# Mutating a minibinder against TilS

The target was tRNA lysidine(34) synthetase TilS from Bacillota.

Target sequence: MQVFPIKVGQTQIINHRKFSLLEDERSFTLTVENTPHEITLRTRRSGDKLLLSNGQHQKLSKRFINEKIPEYERDNYLILLFDNQIVWVEKIYNMSDYLKKGSKHYKIKLD

Starting binder: SAEMYEFLIQQLEQMLDFFQDMFAEAQEEERKQSEKKDKEGGILSYYYQQLVKFLRFLLRQIREVGEFLVDQKRAAEAAQ

In silico complex, binder last:
Amino acid sequence: MQVFPIKVGQTQIINHRKFSLLEDERSFTLTVENTPHEITLRTRRSGDKLLLSNGQHQKLSKRFINEKIPEYERDNYLILLFDNQIVWVEKIYNMSDYLKKGSKHYKIKLD
Amino acid sequence: SAEMYEFLIQQLEQMLDFFQDMFAEAQEEERKQSEKKDKEGGILSYYYQQLVKFLRFLLRQIREVGEFLVDQKRAAEAAQ
Repeated sequence: MQVFPIKVGQTQIINHRKFSLLEDERSFTLTVENTPHEITLRTRRSGDKLLLSNGQHQKLSKRFINEKIPEYERDNYLILLFDNQIVWVEKIYNMSDYLKKGSKHYKIKLD
Repeated sequence: SAEMYEFLIQQLEQMLDFFQDMFAEAQEEERKQSEKKDKEGGILSYYYQQLVKFLRFLLRQIREVGEFLVDQKRAAEAAQ
């Protein structure tokens, strides 16, 4: 598991890619109810789970399998957490697909 | 023009809202059908699984185009 420095409004270089997280009222990417107190950007950890509709969860390991992502690539996927809740996983998960509520919008760019 | 981009952004916002509702409904129907232990439930569960995969892809595309259009609108405004 790798943890990367992250600050809203700054661009970070992570494994030769540019990552940025911006608060933006017009963003289509991520919508949450409240401004988070703690923001974490990391790779996968044992026991990671994804919040779905109706309070149900799916193991991140199951999501990688369902998306046919080989084991050797899985540690390269970036995971964004707001207050210890996974809100986004690169290419394979967006919490806003399951929980359509909030007025705080975030733009995620990964080049 | 910035006005053209704003119109397109608003259309995509409506599309996002509509397809998010469809995604949530498709997921719930997939869950309900998968809990049935008969042939019809298995067939419908598979159908909804495919629909969920398609809607997830579609939502991703709508988001990417939406982000692009917002960037383009702001670039047009900055040039005025």

All structures and binding effects here were computed, not measured at the bench.

## The target's Phe28 loop and Asp97 patch

The first mutant was p.Glu67Leu, in binder helix 2. Glu67 packed on the target's Ser27, Phe28 and Lys107 and hydrogen-bonded to its Ser27, Thr29 and loop backbone. The predicted consequence for complex formation was a loss. Leucine still packed there but could not make the hydrogen bonds, which probably explained the drop.

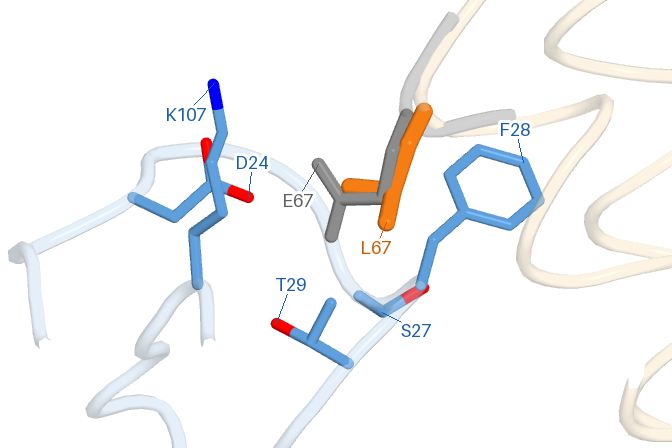
p.Glu67Leu beside target Ser27, Phe28, Thr29 and Lys107, with the old side chain gray, the new one orange and target residues blue. Here and below, any dashes link polar atoms that lie close in one sampled model; a bond that most other predictions lack is treated as absent in the text.

In helix 1, p.Phe23Lys replaced a ring resting on target Asp97 and Tyr98. This mutant was predicted to keep its affinity. Lysine left Tyr98 but hydrogen-bonded to the Asp97 backbone, perhaps an even trade.

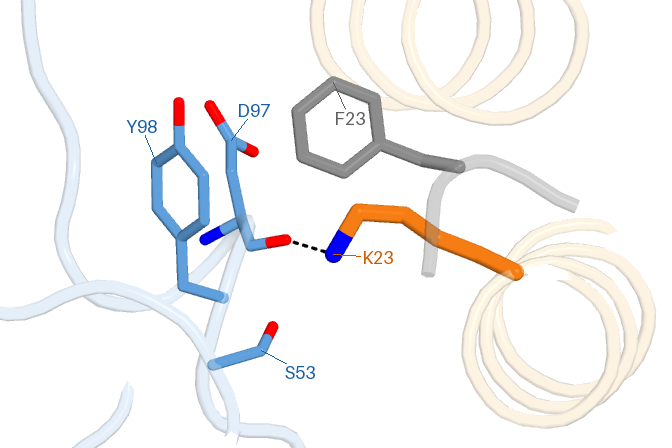
p.Phe23Lys with target Asp97 and Tyr98.

Next, p.Glu6Arg reversed a charge paired with target Arg26. Relative to the working design, it weakened the modelled association. Arg6 found no steady contact, so the likely cost was the lost salt bridge, perhaps compounded by repulsion between the arginines.

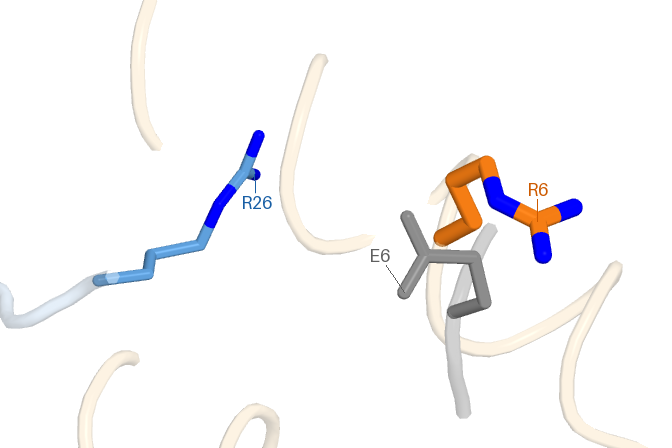
p.Glu6Arg with target Arg26.

With p.Glu67Gln, the binder's hydrogen-bonding partner for the Phe28 loop became uncharged. The predicted effect on binding was neutral. Glutamine still bonded to target Ser27 and the Phe28 backbone, suggesting that hydrogen bonding mattered more here than charge.

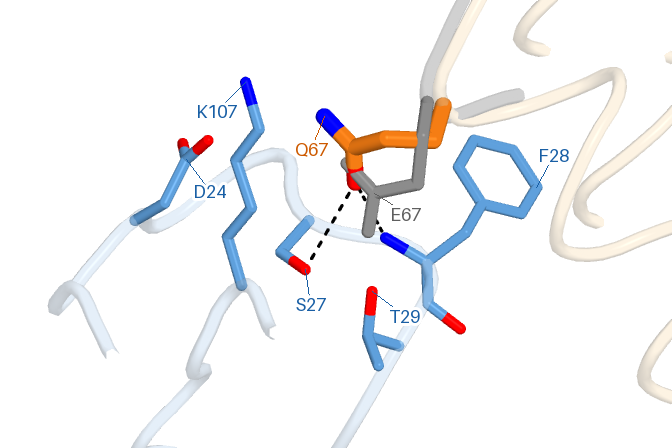
p.Glu67Gln with target Ser27, Phe28, Thr29 and Lys107.

The mutation p.Arg31Ile altered a helix 1 residue that only grazed target Gln56. It made no real difference to computed complex formation. Isoleucine was just as distant, so this position probably contributed little.

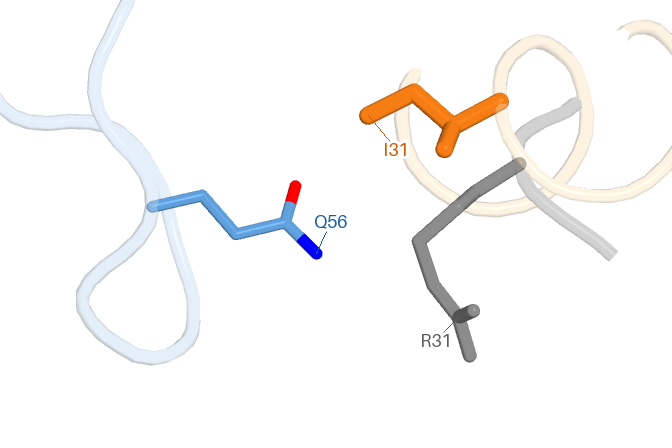
p.Arg31Ile with target Gln56.

Then p.Gly66Leu added a side chain where helix 2 skimmed target Phe28. Predicted affinity held. Leucine packed on the ring, but the binder's Leu12 and Glu67 stopped doing so, apparently cancelling the new contact.

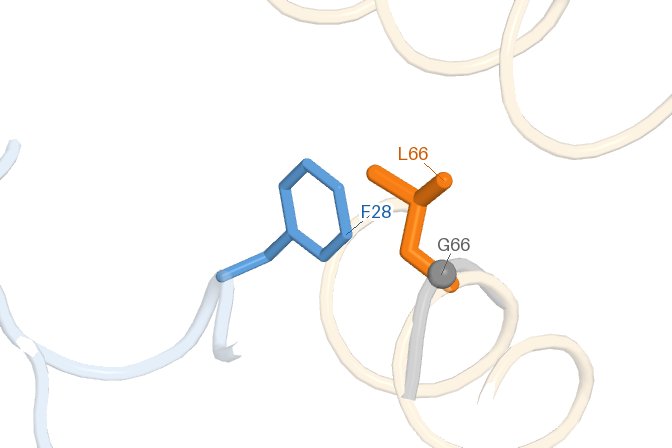
p.Gly66Leu with target Phe28.

From helix 1, p.Ile9Tyr enlarged a residue already lying on Phe28. The modelled association was essentially unaltered. Tyrosine packed on target Arg26 and Phe28 and hydrogen-bonded to the Arg26 backbone. Possibly offsetting this, binder Glu13 lost its salt bridge, and binder Glu67 and Val70 came off the ring.

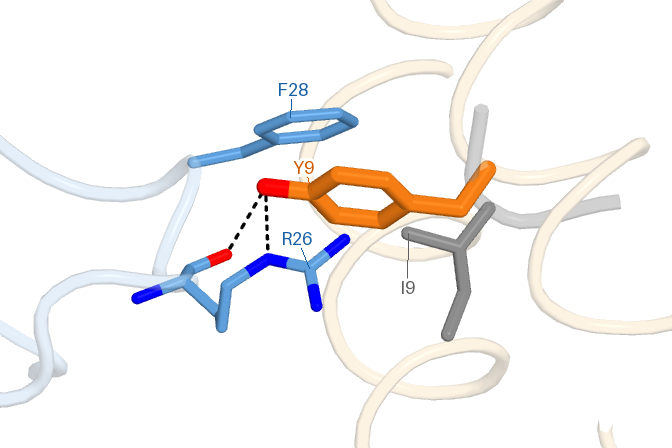
p.Ile9Tyr with target Arg26 and Phe28.

## The target's Arg63 helix and Ser96–Tyr98 stretch

The mutation p.Arg56Tyr removed a helix 2 arginine that paired with the target's Glu67 but sat near the target's Arg63. Its computed effect on binding was neutral. Tyrosine made only glancing contacts; an attraction and a repulsion may have disappeared together.

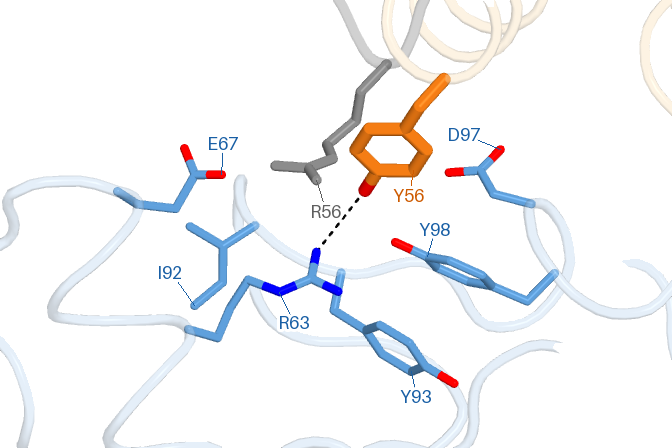
p.Arg56Tyr with target Arg63, Glu67, Ile92 and Tyr93.

One mutant combined p.Glu13Gln, p.Leu16Phe, p.Leu59Ile and p.Arg74Lys. On the target, Glu13 paired with Arg26 and packed on Phe28, Leu16 brushed Phe28, Leu59 brushed Asp97, and Arg74 paired with Asp24. The predicted result was a loss in complex formation. Phe16 packed on Phe28, Ile59 stayed marginal and Lys74 kept its salt bridge, but the bridges from binder positions 13 and 17 to target Arg26 and Lys100 went. Those losses may have contributed, though no single mutation could be blamed.

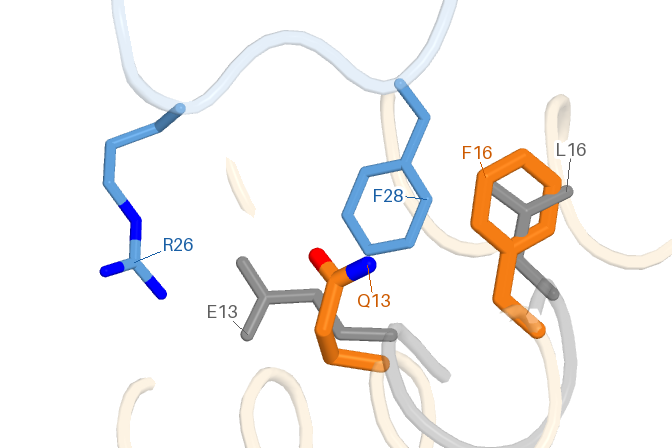
p.Glu13Gln and p.Leu16Phe with target Arg26 and Phe28.

Next came p.Arg63Leu. The binder's Arg63 spanned two target patches, packing on Phe28 and Thr29, hydrogen-bonding to the Phe28 backbone and pairing with Asp97. The mutant was predicted to lose a great deal of affinity. Leucine kept only the Phe28 packing, suggesting that the site needed arginine's reach and charged, hydrogen-bonding tip.

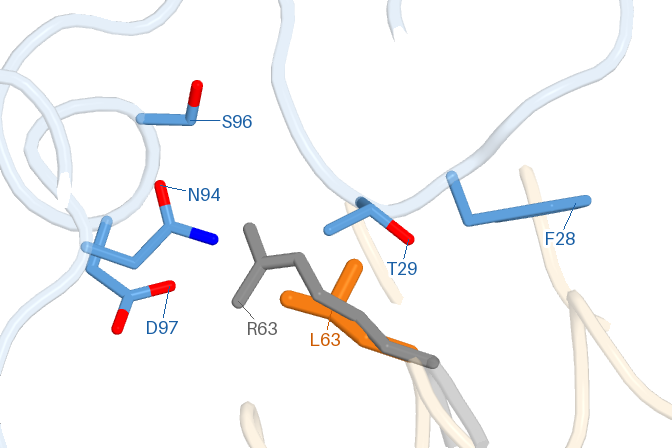
p.Arg63Leu with target Phe28, Thr29, Ser96 and Asp97.

With p.Phe23Met, the ring against target Asp97 and Tyr98 became a flexible, nonpolar chain. This strengthened the modelled association, and the mutant became the working design. Methionine kept both contacts and may simply have fitted better. Binder Arg63 also gained a hydrogen bond to the target's Ser96 backbone, but that had appeared with Lys23 too, without benefit.

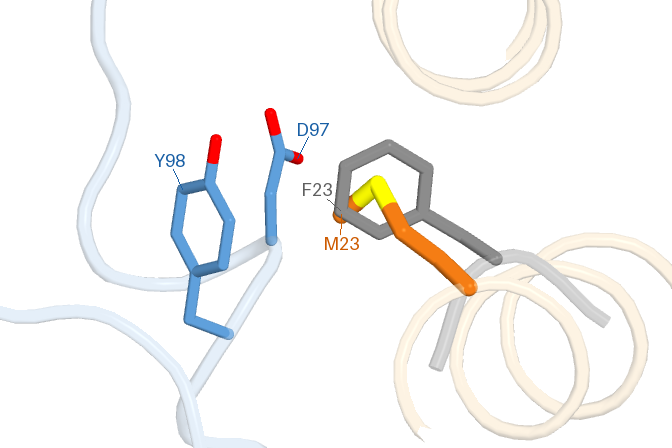
p.Phe23Met with target Asp97 and Tyr98.

Then p.Gln20Tyr, p.Arg56His, p.Arg63Tyr and p.Arg74Lys went in together. Gln20 had contacted target Ser96 and Lys100, Arg56 the target's Arg63 and Glu67, binder Arg63 the Phe28 and Asp97 patches, and Arg74 target Asp24. The predicted effect on binding was a large reduction. No reliable docking arrangement emerged, so new contacts could not be read. Losing the binder's Arg63 was a plausible cause, given the leucine result, but was not isolated.

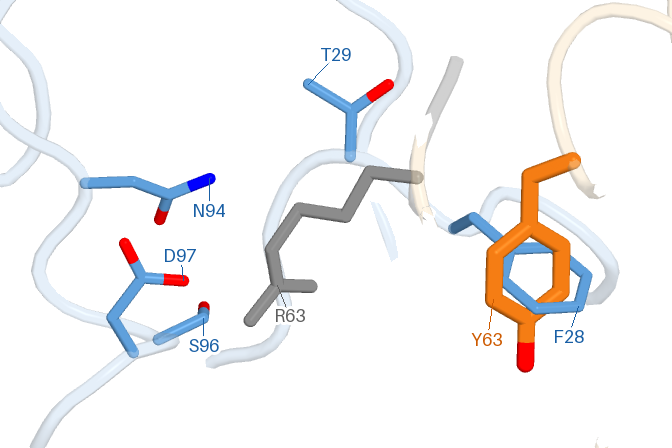
p.Arg63Tyr laid onto the earlier design's pose, with target Phe28, Thr29, Ser96 and Asp97.

The mutation p.Val52Ala trimmed a helix 2 residue with no lasting target contact. The computed consequence was a gain in complex formation, and it was carried forward. Alanine made no contact either, and binder Met23 came off target Asp97, so the contacts did not explain it. Alanine's greater helix propensity was one possibility.

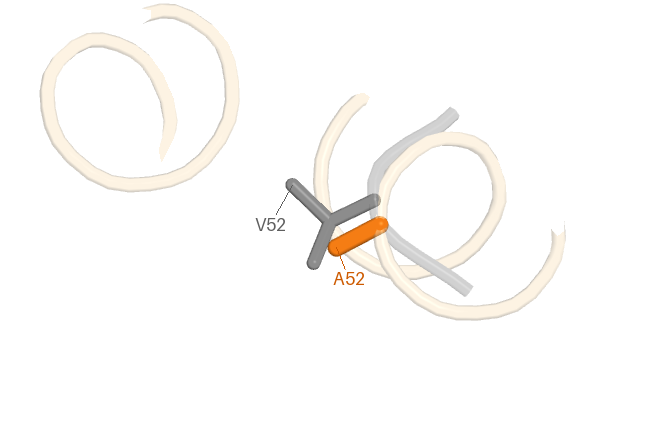
p.Val52Ala, with no target residue near enough to draw.

## The target's Asp24–Thr29 loop and Lys107

Another mutant carried p.Glu6Leu, p.Glu28Gln, p.Arg60Gln and p.Glu67Trp. Glu6 paired with target Arg26, Glu28 grazed Asn54 and Gln56, Arg60 bonded to the Lys91 backbone, and binder Glu67 gripped the Phe28 loop. Predicted affinity fell sharply. Leu6 and Gln28 hardly reached the target, and Gln60 had no steady contact. Trp67 packed on Phe28 and Lys107 and bonded to Thr29, but not to the loop backbone. Several lost polar contacts probably added up.

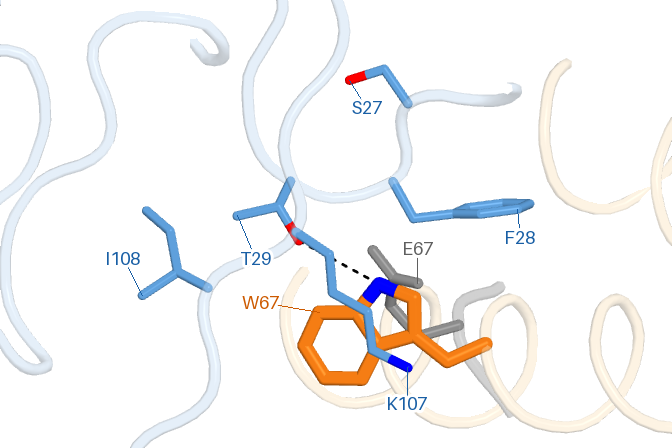
p.Glu67Trp with target Ser27, Phe28, Thr29 and Lys107.

Near the end of helix 2, p.Arg74Phe replaced the salt-bridge partner of target Asp24. Compared with the working design, the modelled association weakened. Phenylalanine found nothing to settle against, so the missing charge pair was the likely reason.

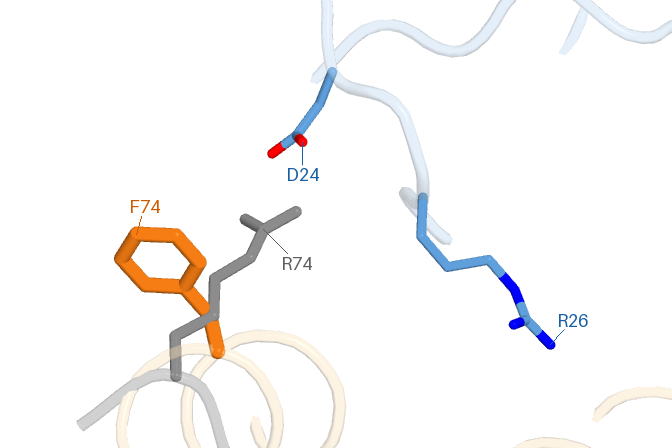
p.Arg74Phe with target Asp24 and Arg26.

Then p.Glu67Asp shortened the acid that bonded to target Ser27, Thr29 and the loop backbone. The predicted effect on binding was neutral. Aspartate still hydrogen-bonded to Thr29 and the Phe28 backbone, which, as with glutamine, seemed to be enough.

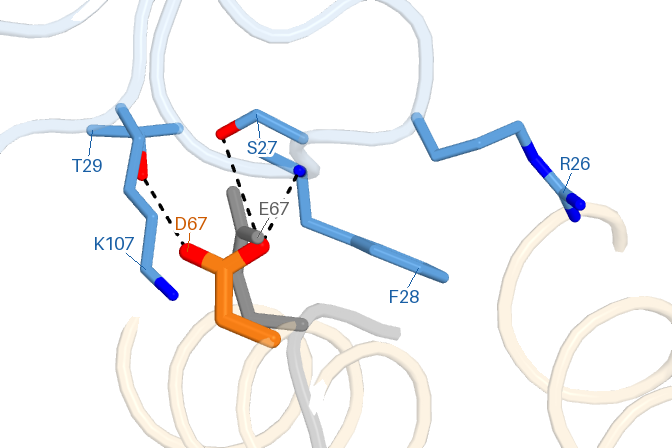
p.Glu67Asp with target Ser27, Phe28, Thr29 and Lys107.

## The target's Arg63–Lys68 edge and surrounding charges

The next mutant combined p.Met23Leu, p.Gln27Glu, p.Gln50Glu and p.Lys53Arg. Met23 lay on target Tyr98, Gln27 contacted Leu52 and Gln56, Gln50 had no steady partner, and Lys53 brushed Asn66. The prediction for complex formation was a gain, making this the working design.

Leu23 stayed on Tyr98, while Glu27 hydrogen-bonded to that tyrosine and paired with the target's Arg63. Glu50 paired with target Lys68. Arg53 made a salt bridge and a backbone hydrogen bond with the target's Glu67, despite lying near Lys68's like charge. Better charge matching along this edge probably helped, although the credit belonged to the set.

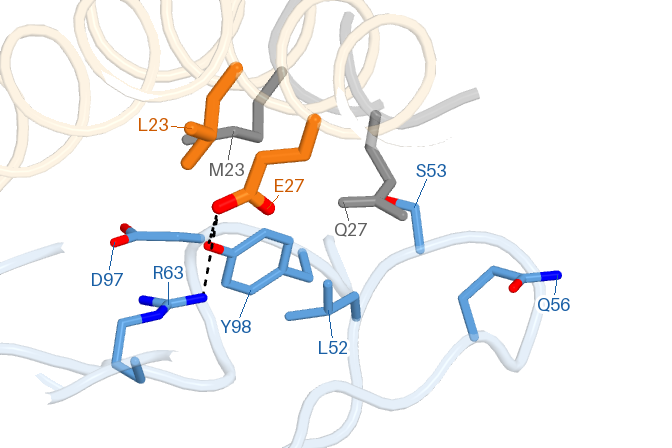
p.Gln27Glu and p.Met23Leu with target Leu52, Gln56, Arg63 and Tyr98.

Nearby, p.Gln49Lys changed a residue packed on target Asn66. The mutant was predicted to retain its affinity. Lysine scarcely reached Asn66, suggesting that this contact was dispensable.

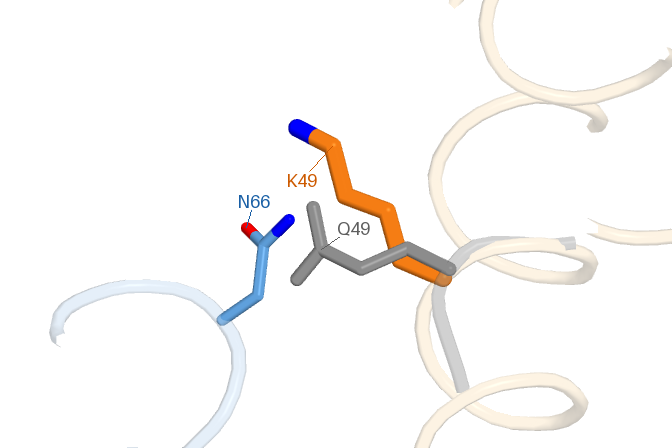
p.Gln49Lys with target Asn66.

Then p.Glu13Met, p.Asp21Arg, p.Glu50Lys and p.Glu67Asp changed binder acids paired with target Arg26, Lys100, Lys68 and Lys107, respectively. The modelled association stayed about level with the working design's. All those salt bridges disappeared, but Met13 packed on Phe28 and Asp67 kept hydrogen bonds to the loop. The bridges may have been worth little, as exposed ones often are, or opposing effects may have cancelled.

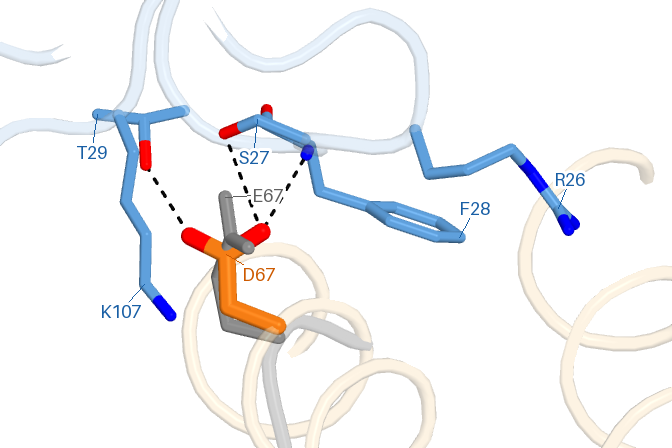
p.Glu67Asp with target Ser27, Phe28, Thr29 and Lys107.

## The whole interface

The best design carried p.Phe23Leu, p.Gln27Glu, p.Gln50Glu, p.Val52Ala and p.Lys53Arg. It had a confidently modelled interface and was predicted to bind far better than the start.

Final binder: SAEMYEFLIQQLEQMLDFFQDMLAEAEEEERKQSEKKDKEGGILSYYYQELARFLRFLLRQIREVGEFLVDQKRAAEAAQ

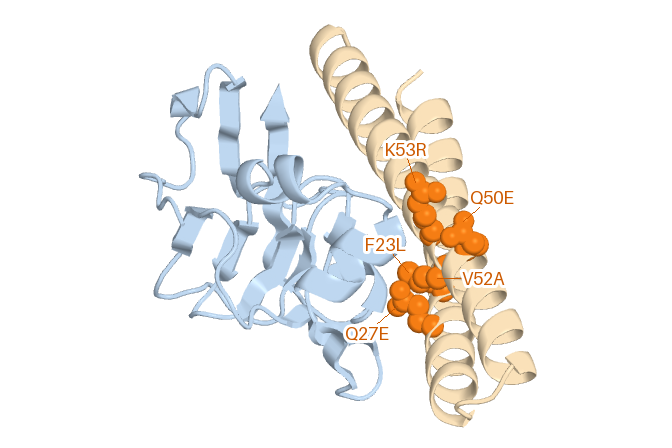
The final complex, with the target pale blue, the binder pale orange and side chains that differ from the start as orange spheres.

Above all, the predictions favored arginine at binder position 63, linking the target's Phe28 backbone to Asp97. At binder position 67 they favored a polar side chain able to bond to the loop backbone: glutamate, glutamine or aspartate. Glu6 opposite target Arg26 and Arg74 opposite target Asp24 also looked worth keeping, while binder Ile9, Leu12 and Val70 supplied nonpolar cover for Phe28.

Against target Tyr98, the models preferred methionine at binder position 23 to phenylalanine, and accepted leucine within a set that included Glu27, Glu50 and Arg53 facing the target's charged helix edge. They also favored alanine at binder position 52.

Extra bulk at binder positions 9 or 66 brought no predicted gain. The changes to avoid, on these predictions, were nonpolar replacements at binder positions 63, 67 and 74, and a positive charge at position 6.